Side-chain requirements for a nanobody against a YdhG-like domain

The surface that the binder covers on this bacterial YdhG-like domain-containing protein is a patch of strands bearing aliphatic and aromatic side chains, bordered by loops and a short helical stretch. No experiment enters this account: structures and binding effects alike are computed predictions.

Target sequence: MGAKGRRGPLVKRGAMPPDSAEKQLAGFLARFSPPIARLARAARTKLRQQLPGAVEMIYDNYYALVIGFGPTERPSEAILSIVAYPRHVSVAFLNGIELPDPEKRLAGDGKLVRHIRLQRASDLEDATVRALIREAVEHADAPFTKGRRRVIVRMVSAKQRPRRGML

Starting nanobody: QVQLQESGGGLVQAGGSLRLSCAVSGISVREYTMYWYRQAPGKQRELVAIIFVFGFTGYADSAKGRFTISRDNTKNTVYLQMDNLKPEDTAVYYCNAREGGDDYWGQGTQVTVSS

Predicted complex (target, then binder):
């Protein structure tokens, strides 16, 4: 595979391809404060349990670490995500406006996206939240198929804001 | 063939507004994280606004409260609404689309804010 050309500045991608997606995710989370990292990891565990077979798409971007969950690797088919910020963790419902929410558990005023700011990972076990997750699965553009999970690092930005809120 | 084409730049007086557009072909904007960057003469290119593939937005401190990024999936177009413009907003503004290993750029549109 040996195109060698020495052209101007080399185009660099984020990480070299040696690390597994799981190892990369662990590194991204380690940059957050321990309480935030623990909450994000615990939330991920609970969502994996509720979404068997989900493809996880990881974006380590300037503002936040995002773990998208969907039935396929197409980002447009993702249904929800964990968003880790320096000082809190949210679960976003990516077409949340479409979900029945009689308990008004969802927050946000965007066109489509709604979210729940987590106090603790067990918030995801609340009956109302479980119902919202089931509805998101029912509204998905593709079915979730049990089978081997995939975890894919989609993007690592060149810079990220401080993850521990030092500003 | 992927193309990003910015438009809507121009000359505007301080305090005024402009709406930049980034018309995209060859990819779907709903599948990509979309960015606006800007670069003034003699300065490094800086991030202005992001709309993440999942719909969240983010802004540089210099843009917060004045600029709004949005996208129209039906028109496959990304916008930057710029209000209360200041002379220091003078720059070439670039649209950028990123997903996985893909990294596509437009040619840029000039914004000039007169005092």
């Amino acid at each position: 595979m040996g195109a060698k050309g020495r052209r101007g500045p080399l185009v660099k991608r984020g990480a070299m391809p040696p690390d597994s997606a799981e190892k990369q995710l662990a590194g991204f989370l380690a940059r957050f404060s321990p309480p935030i990292a623990r909450l994000a990891r615990a939330a991920r565990t609970k969502l994996r349990q509720q979404l068997p077979g989900a493809v996880e798409m990881i974006y380590d971007n300037y503002y936040a670490l995002v773990i998208g969950f969907g039935p396929t690797e197409r980002p447009s088919e993702a249904i929800l995500s964990i968003v880790a910020y320096p000082r809190h963790v949210s679960v976003a419902f990516l077409n949340g406006i479409e979900l029945p929410d009689p308990e008004k558990r969802l927050a946000g005023d965007g066109k489509l996206v709604r979210h729940i700011r987590l106090q603790r990972a067990s918030d995801l076990e609340d009956a109302t939240v479980r119902a919202l997750i089931r509805e998101a699965v029912e509204h998905a553009d593709a079915p979730f198929t049990k089978g081997r999970r995939r975890v894919i690092v989609r993007m690592v930005s060149a810079k990220q804001r401080p993850r521990r809120g030092m500003l | 063939q992927v193309q990003l084409q910015e438009s809507g730049g121009g000359l505007v007086q301080a305090g005024g507004s402009l709406r930049l557009s980034c018309a995209v072909s060859g990819i779907s904007v709903r599948e990509y994280t979309m960015y606006w960057y800007r670069q003034a003469p003699g300065k490094q290119r800086e991030l202005v606004a992001i709309i993440f593939v999942f719909g969240f937005t983010g802004y540089a401190d210099s843009a917060k409260g004045r600029f709004t990024i949005s996208r129209d999936n039906t028109k496959n177009t990304v916008y930057l609404q710029m209000d209360n413009l200041k002379p220091e907003d003078t720059a070439v503004y670039y649209c950028n689309a990123r997903e996985g290993g893909d990294d596509y750029w437009g040619q840029g549109t000039q914004v000039t804010v007169s005092s």

Numbering runs sequentially along each chain and follows no antibody scheme. In the starting model, the binder's CDR2 lays Phe54 and Phe56 on the strands, while its Ile50 and Phe52 meet the loop carrying target Tyr63. At the edges, Glu31 of CDR1 pairs with target Arg74, and Glu99 of CDR3 with target Arg154. All swaps are in the binder, and each variant is built from and compared with the best design so far.

1. From what the model says, F54L with Y59F likely diminishes binding. Binder Phe54 spreads over target Tyr59, Val66, Gly68, Pro75, Ala78 and Leu94; the smaller leucine no longer reaches Gly68 or Ala78. Binder residue 59 keeps its backbone hydrogen bond to target Tyr63, but the pose shifts and neighbouring packing loosens. An underfilled hydrophobic site is a plausible cause, although the swaps are not separated.

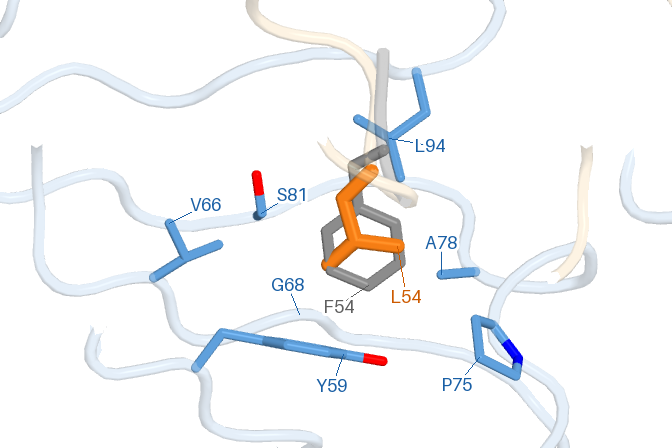
F54L is shown among target Tyr59, Val66, Gly68, Ala78 and Leu94, with the old side chain gray, the new one orange and target residues blue. Throughout, dashed lines are the polar contacts of just the one model drawn; a bond that most other predictions lack is treated as absent in the text.

2. The E99L and G100E form of the binder is predicted to grip the target far less tightly. Binder Glu99 ordinarily hydrogen-bonds to target Tyr59 and forms a salt bridge with target Arg154, whose backbone also bonds to that of binder Gly100. Leucine can make neither of the glutamate's polar bonds. The variant has no reliable pose, so its contacts cannot be read.

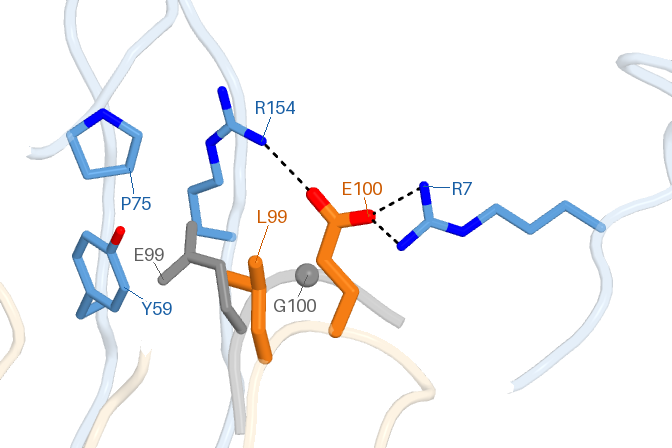
E99L and G100E are shown with target Tyr59, Pro75 and Arg154.

3. With V53I and Y59W, the predicted affinity of the binder for the target falls. Isoleucine rests on target Tyr59 and Pro75 as valine does, and tryptophan retains the backbone bond to target Tyr63. Binder Arg30 gains a hydrogen bond to the backbone of target Ser76, while binder Phe56 leaves target Val113. The added bulk finds no new partners, but these small changes hardly explain the decline.

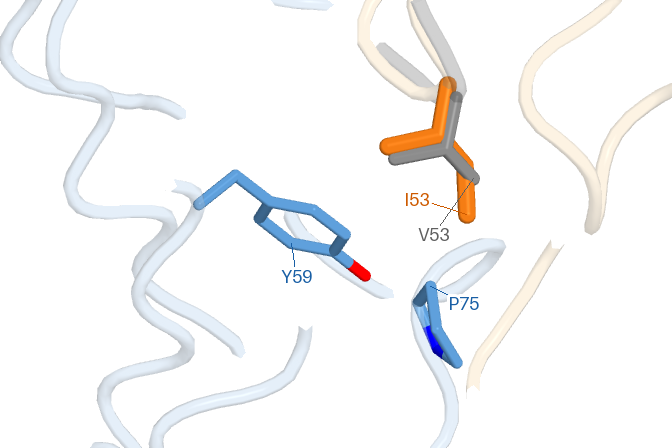
V53I is shown beside target Tyr59 and Pro75.

4. According to the model, G58N with G101R likely enhances binding. Binder Gly58 only grazes target Tyr63, whereas asparagine lies against that ring and hydrogen-bonds to target Tyr85. Binder residue 101 makes no lasting contact before or after, and binder Phe56 loses target Ala92 and Val113. The new amide, well suited to a tyrosine hydroxyl, is the likelier source of the gain, though it is not tested alone. Both swaps are carried forward.

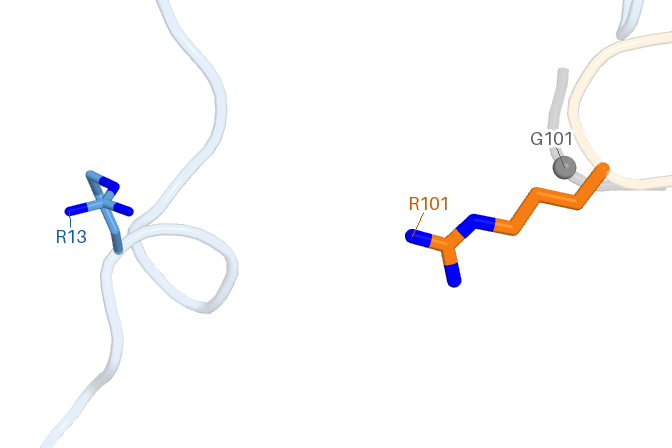
G101R is shown with target Arg13.

5. The E99V and G100Y form is expected to hold the target much more weakly, and the model cannot place it with confidence. Valine lacks the carboxylate that engages target Tyr59 and Arg154, and tyrosine puts a bulky ring where glycine meets the backbone of that arginine. Either could be responsible.

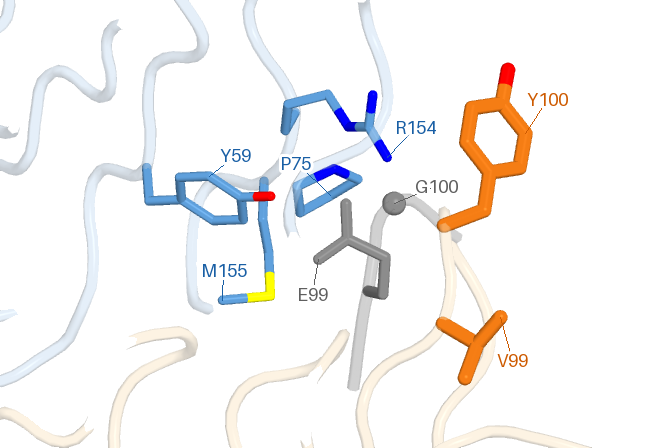
E99V and G100Y, laid onto the earlier design's pose, are shown with target Tyr59, Arg154 and Met155.

6. With F56L and N58G, computed affinity falls sharply. Binder Phe56 now rests on target Val66 and Val83, and leucine keeps only Val83. Returning to glycine removes the hydrogen bond to target Tyr85 and most contact with target Tyr63. Two nearby parts of CDR2 thus lose support together, which may explain the size of the drop.

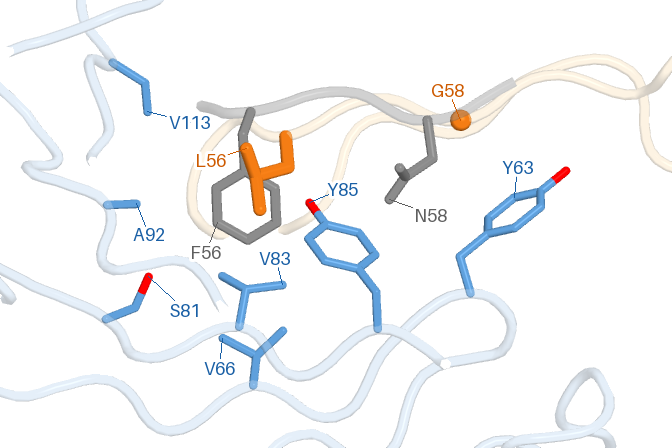
F56L and N58G are shown with target Tyr63, Val66, Val83 and Tyr85.

7. The model suggests that F56I with G100N weakens binding. Isoleucine trades the phenylalanine's partners, target Val66 and Val83, for target Ala92 and Leu94. Asparagine preserves the backbone bond to target Arg154, and binder Tyr35 gains a hydrogen bond to target Asn61. The branched side chain may fit the strands less well, but the loss could equally come from replacing the flexible glycine.

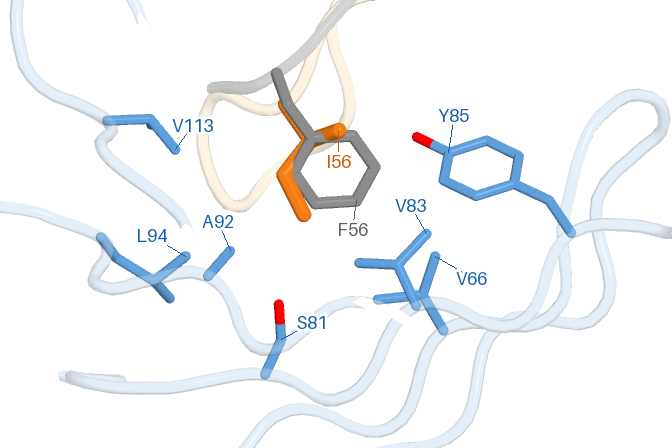
F56I is shown among target Val66, Val83, Ala92 and Leu94.

8. The N58G and G100D form grips the target less tightly in the prediction. Aspartate keeps the backbone bond to target Arg154 and adds a salt bridge to it, while glycine again gives up target Tyr85 and most of Tyr63. Binder Phe56 moves from target Val66 back to Ala92 and Val113, and binder Phe52 leaves target Asn61. Whatever the new charge pair contributes, the combination is unfavourable.

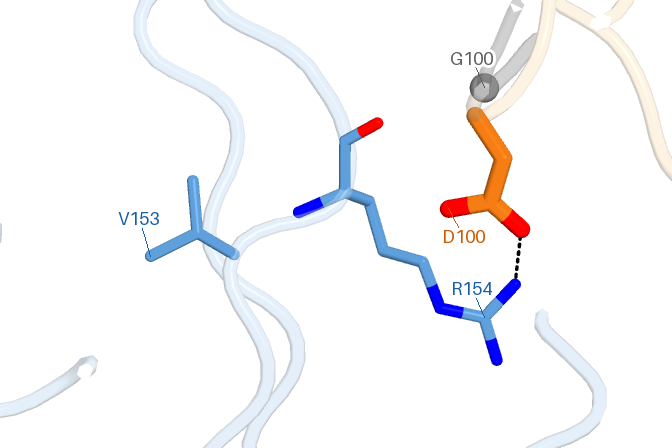
G100D is shown beside target Val153 and Arg154.

9. With F56M and Y59V, predicted affinity rises. Methionine leaves target Val66 and Val83 to reach Ala92, Val113 and His115. Valine loses the backbone bond to target Tyr63 and scarcely touches it. Around them CDR2 resettles: binder Ile50, Phe52 and Phe54 gain target Asn61, Ala64 and Met57 respectively, while binder Val53 loses target Pro75. A flexible, unbranched side chain may let the loop seat better, though the credit belongs to the pair. This becomes the best design so far.

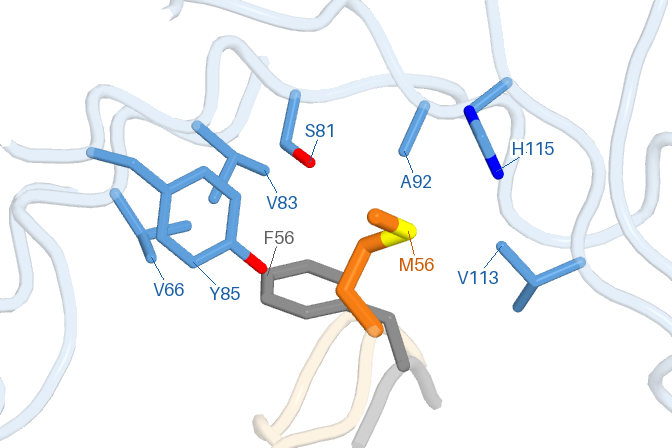
F56M is shown among target Val83, Ala92, Val113 and His115.

10. From what the model says, N58M with E99K likely diminishes binding severely, and no dependable pose emerges. Methionine lacks the amide that bonds to target Tyr85. Lysine reverses the charge facing target Arg154, which would be expected to turn attraction into repulsion.

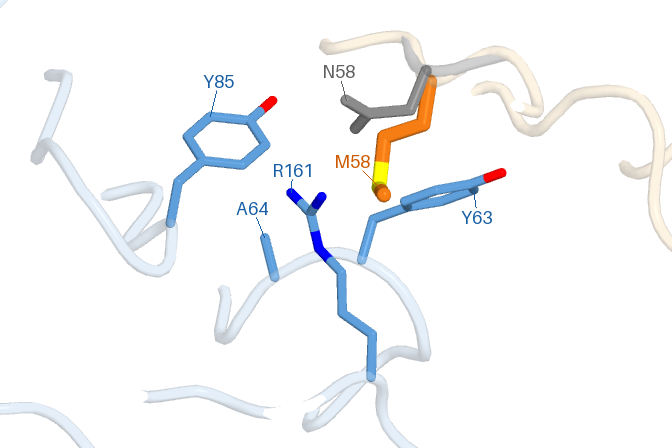
N58M, laid onto the earlier design's pose, is shown with target Tyr63, Tyr85 and Arg161.

11. The N58G and E99D form is predicted to have a far looser grip. Aspartate keeps the charge but is one carbon shorter; it only brushes target Arg154 and misses target Tyr59. Binder Gly100 loses its backbone bond and binder Met56 loses target Val113, although binder Phe52 gains target Tyr63. Reach appears to matter as well as charge, but the loss of the bond from binder Asn58 to target Tyr85 clouds the comparison.

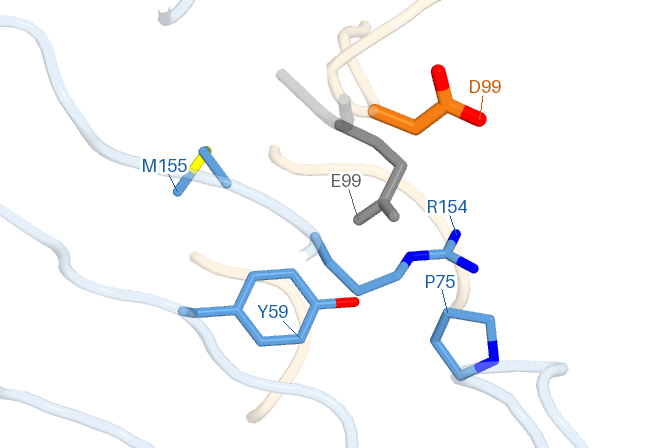
E99D is shown with target Tyr59, Arg154 and Met155.

12. With V59I and G100T, modelled affinity drops steeply. Isoleucine loses the valine's faint contact with target Tyr63, and threonine retains the backbone bond to target Arg154. So little changes that the contacts do not account for the result. Strain from a branched residue replacing glycine is one possibility.

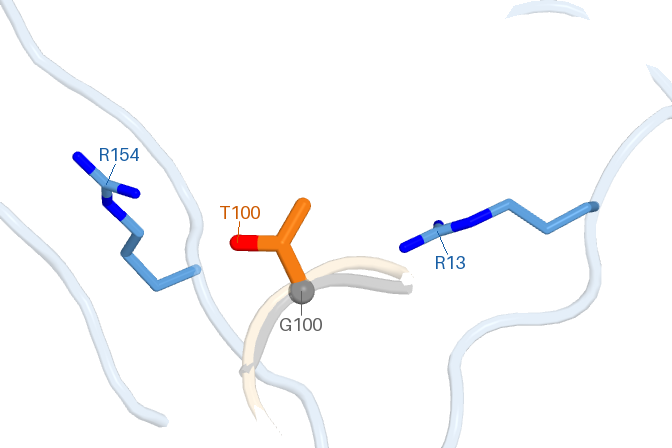
G100T is shown with target Arg13 and Arg154, the old binder being laid onto the new pose.

13. By the model's account, E31I with N58D likely reduces binding greatly. Isoleucine still touches target Ser76 but forfeits the hydrogen bond to it and the salt bridge to target Arg74. Aspartate stays on target Tyr63 and exchanges Tyr85 for a salt bridge with target Arg161, which also lies near the like-charged binder Lys64. That bridge, and new packing of binder Thr33 on target Met155, apparently fail to compensate.

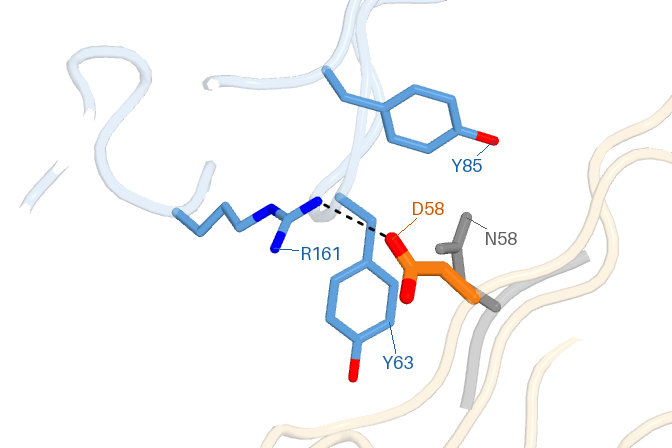
N58D is shown with target Tyr63, Tyr85 and Arg161.

14. The E31A and F52L form is computed to grip much less tightly. Alanine makes neither of the glutamate's polar bonds and merely skims target Pro75 and Ser76. Binder Phe52 spans target Asn61, Ala64, Val66 and Val83, whereas leucine misses Ala64 and Val83. Binder Asn58 also loses its bond to target Tyr85, suggesting that the ring helps to position its neighbours.

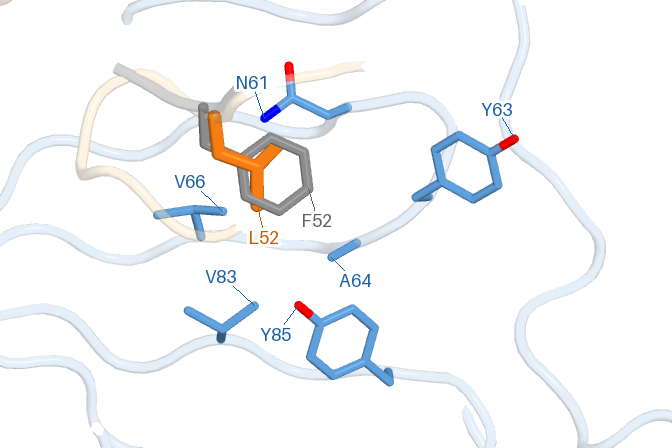
F52L is shown among target Asn61, Ala64, Val66 and Val83.

15. With V53M and G55L, expected affinity falls a long way, and the binder's placement becomes uncertain. Binder Val53 ordinarily rests on target Tyr59, and binder Gly55 just brushes target Val113. Enlarging both residues that flank binder Phe54 may crowd the loop or disturb its turn, but there is no trustworthy pose to confirm this.

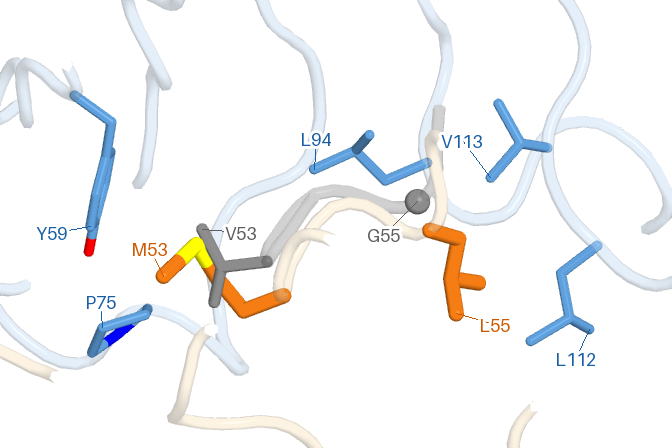
V53M and G55L are shown with target Tyr59, Pro75, Leu94 and Val113.

16. The model indicates that Y35D with F52Y likely weakens binding considerably. Aspartate loses the light contacts of binder Tyr35 with target Asn61 and Met155. Tyrosine at binder position 52 keeps only target Asn61, perhaps because its hydroxyl is unwelcome among target Ala64, Val66 and Val83. Binder Ile50 leaves target Asn61, and the bond from binder Asn58 to target Tyr85 disappears.

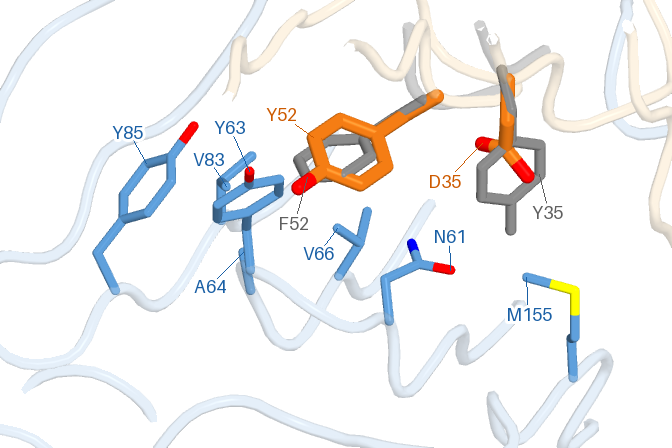
F52Y and Y35D are shown with target Asn61, Ala64, Val66, Val83 and Met155.

17. The N58D and R98L form is predicted to hold the target far less tightly. Leucine packs against target Met155, which the arginine hardly reaches, and binder Phe52 gains target Tyr63. Aspartate remains on Tyr63 but again loses target Tyr85. The neutral amide seems to suit that site better, although removing binder Arg98 may also carry a cost.

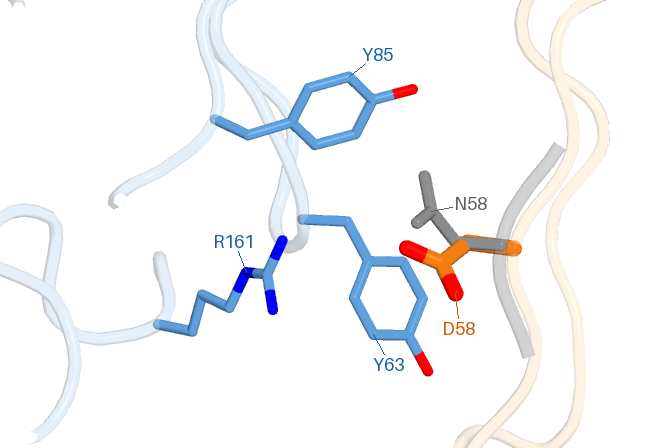
N58D is shown among target Tyr63, Tyr85 and Arg161.

The best design overall is variant 9, which carries F56M, G58N, Y59V and G101R. It is predicted to bind far better than the starting nanobody, and its interface is modelled with confidence.

Final sequence: QVQLQESGGGLVQAGGSLRLSCAVSGISVREYTMYWYRQAPGKQRELVAIIFVFGMTNVADSAKGRFTISRDNTKNTVYLQMDNLKPEDTAVYYCNAREGRDDYWGQGTQVTVSS

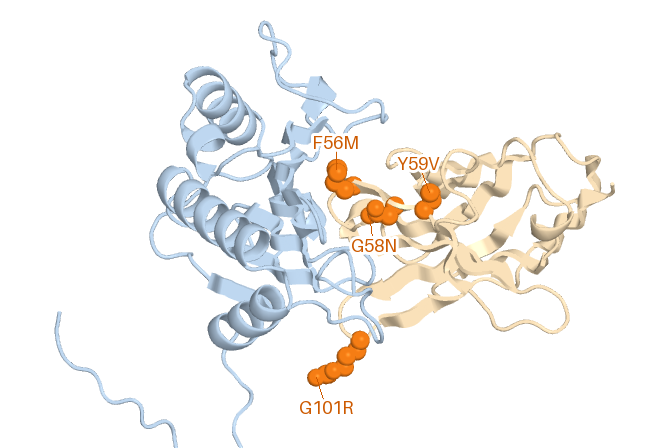
The whole final complex is shown with the target pale blue, the binder pale orange and the side chains that differ from the start as orange spheres.

Because the swaps come in pairs, the preference at any single position is an inference. At the centre, the predictions favour a hydrophobic CDR2: phenylalanine at binder position 54 to cover target Tyr59, Val66, Pro75 and Leu94, an unsubstituted phenyl ring at 52 over target Ala64, Val66 and Val83, and flexible methionine at 56, accompanied by valine at 59, to reach target Ala92, Val113 and His115. Binder position 58 is best served by asparagine, bonded to target Tyr85 and resting on Tyr63, a residue also held by binder Leu47, Ile50 and the backbone of Ala60.

At the edges, the predictions favour glutamate at binder position 31 for target Arg74 and Ser76, and at 99 for target Tyr59 and Arg154, followed by glycine at 100. Binder Arg30 and Asp72 add salt bridges to target Asp141 and Lys111. The predictions weigh against shrinking either central phenylalanine, adding a hydroxyl at binder position 52, enlarging 53 and 55, replacing Asn58 or Gly100, removing either glutamate's charge, and shortening Glu99.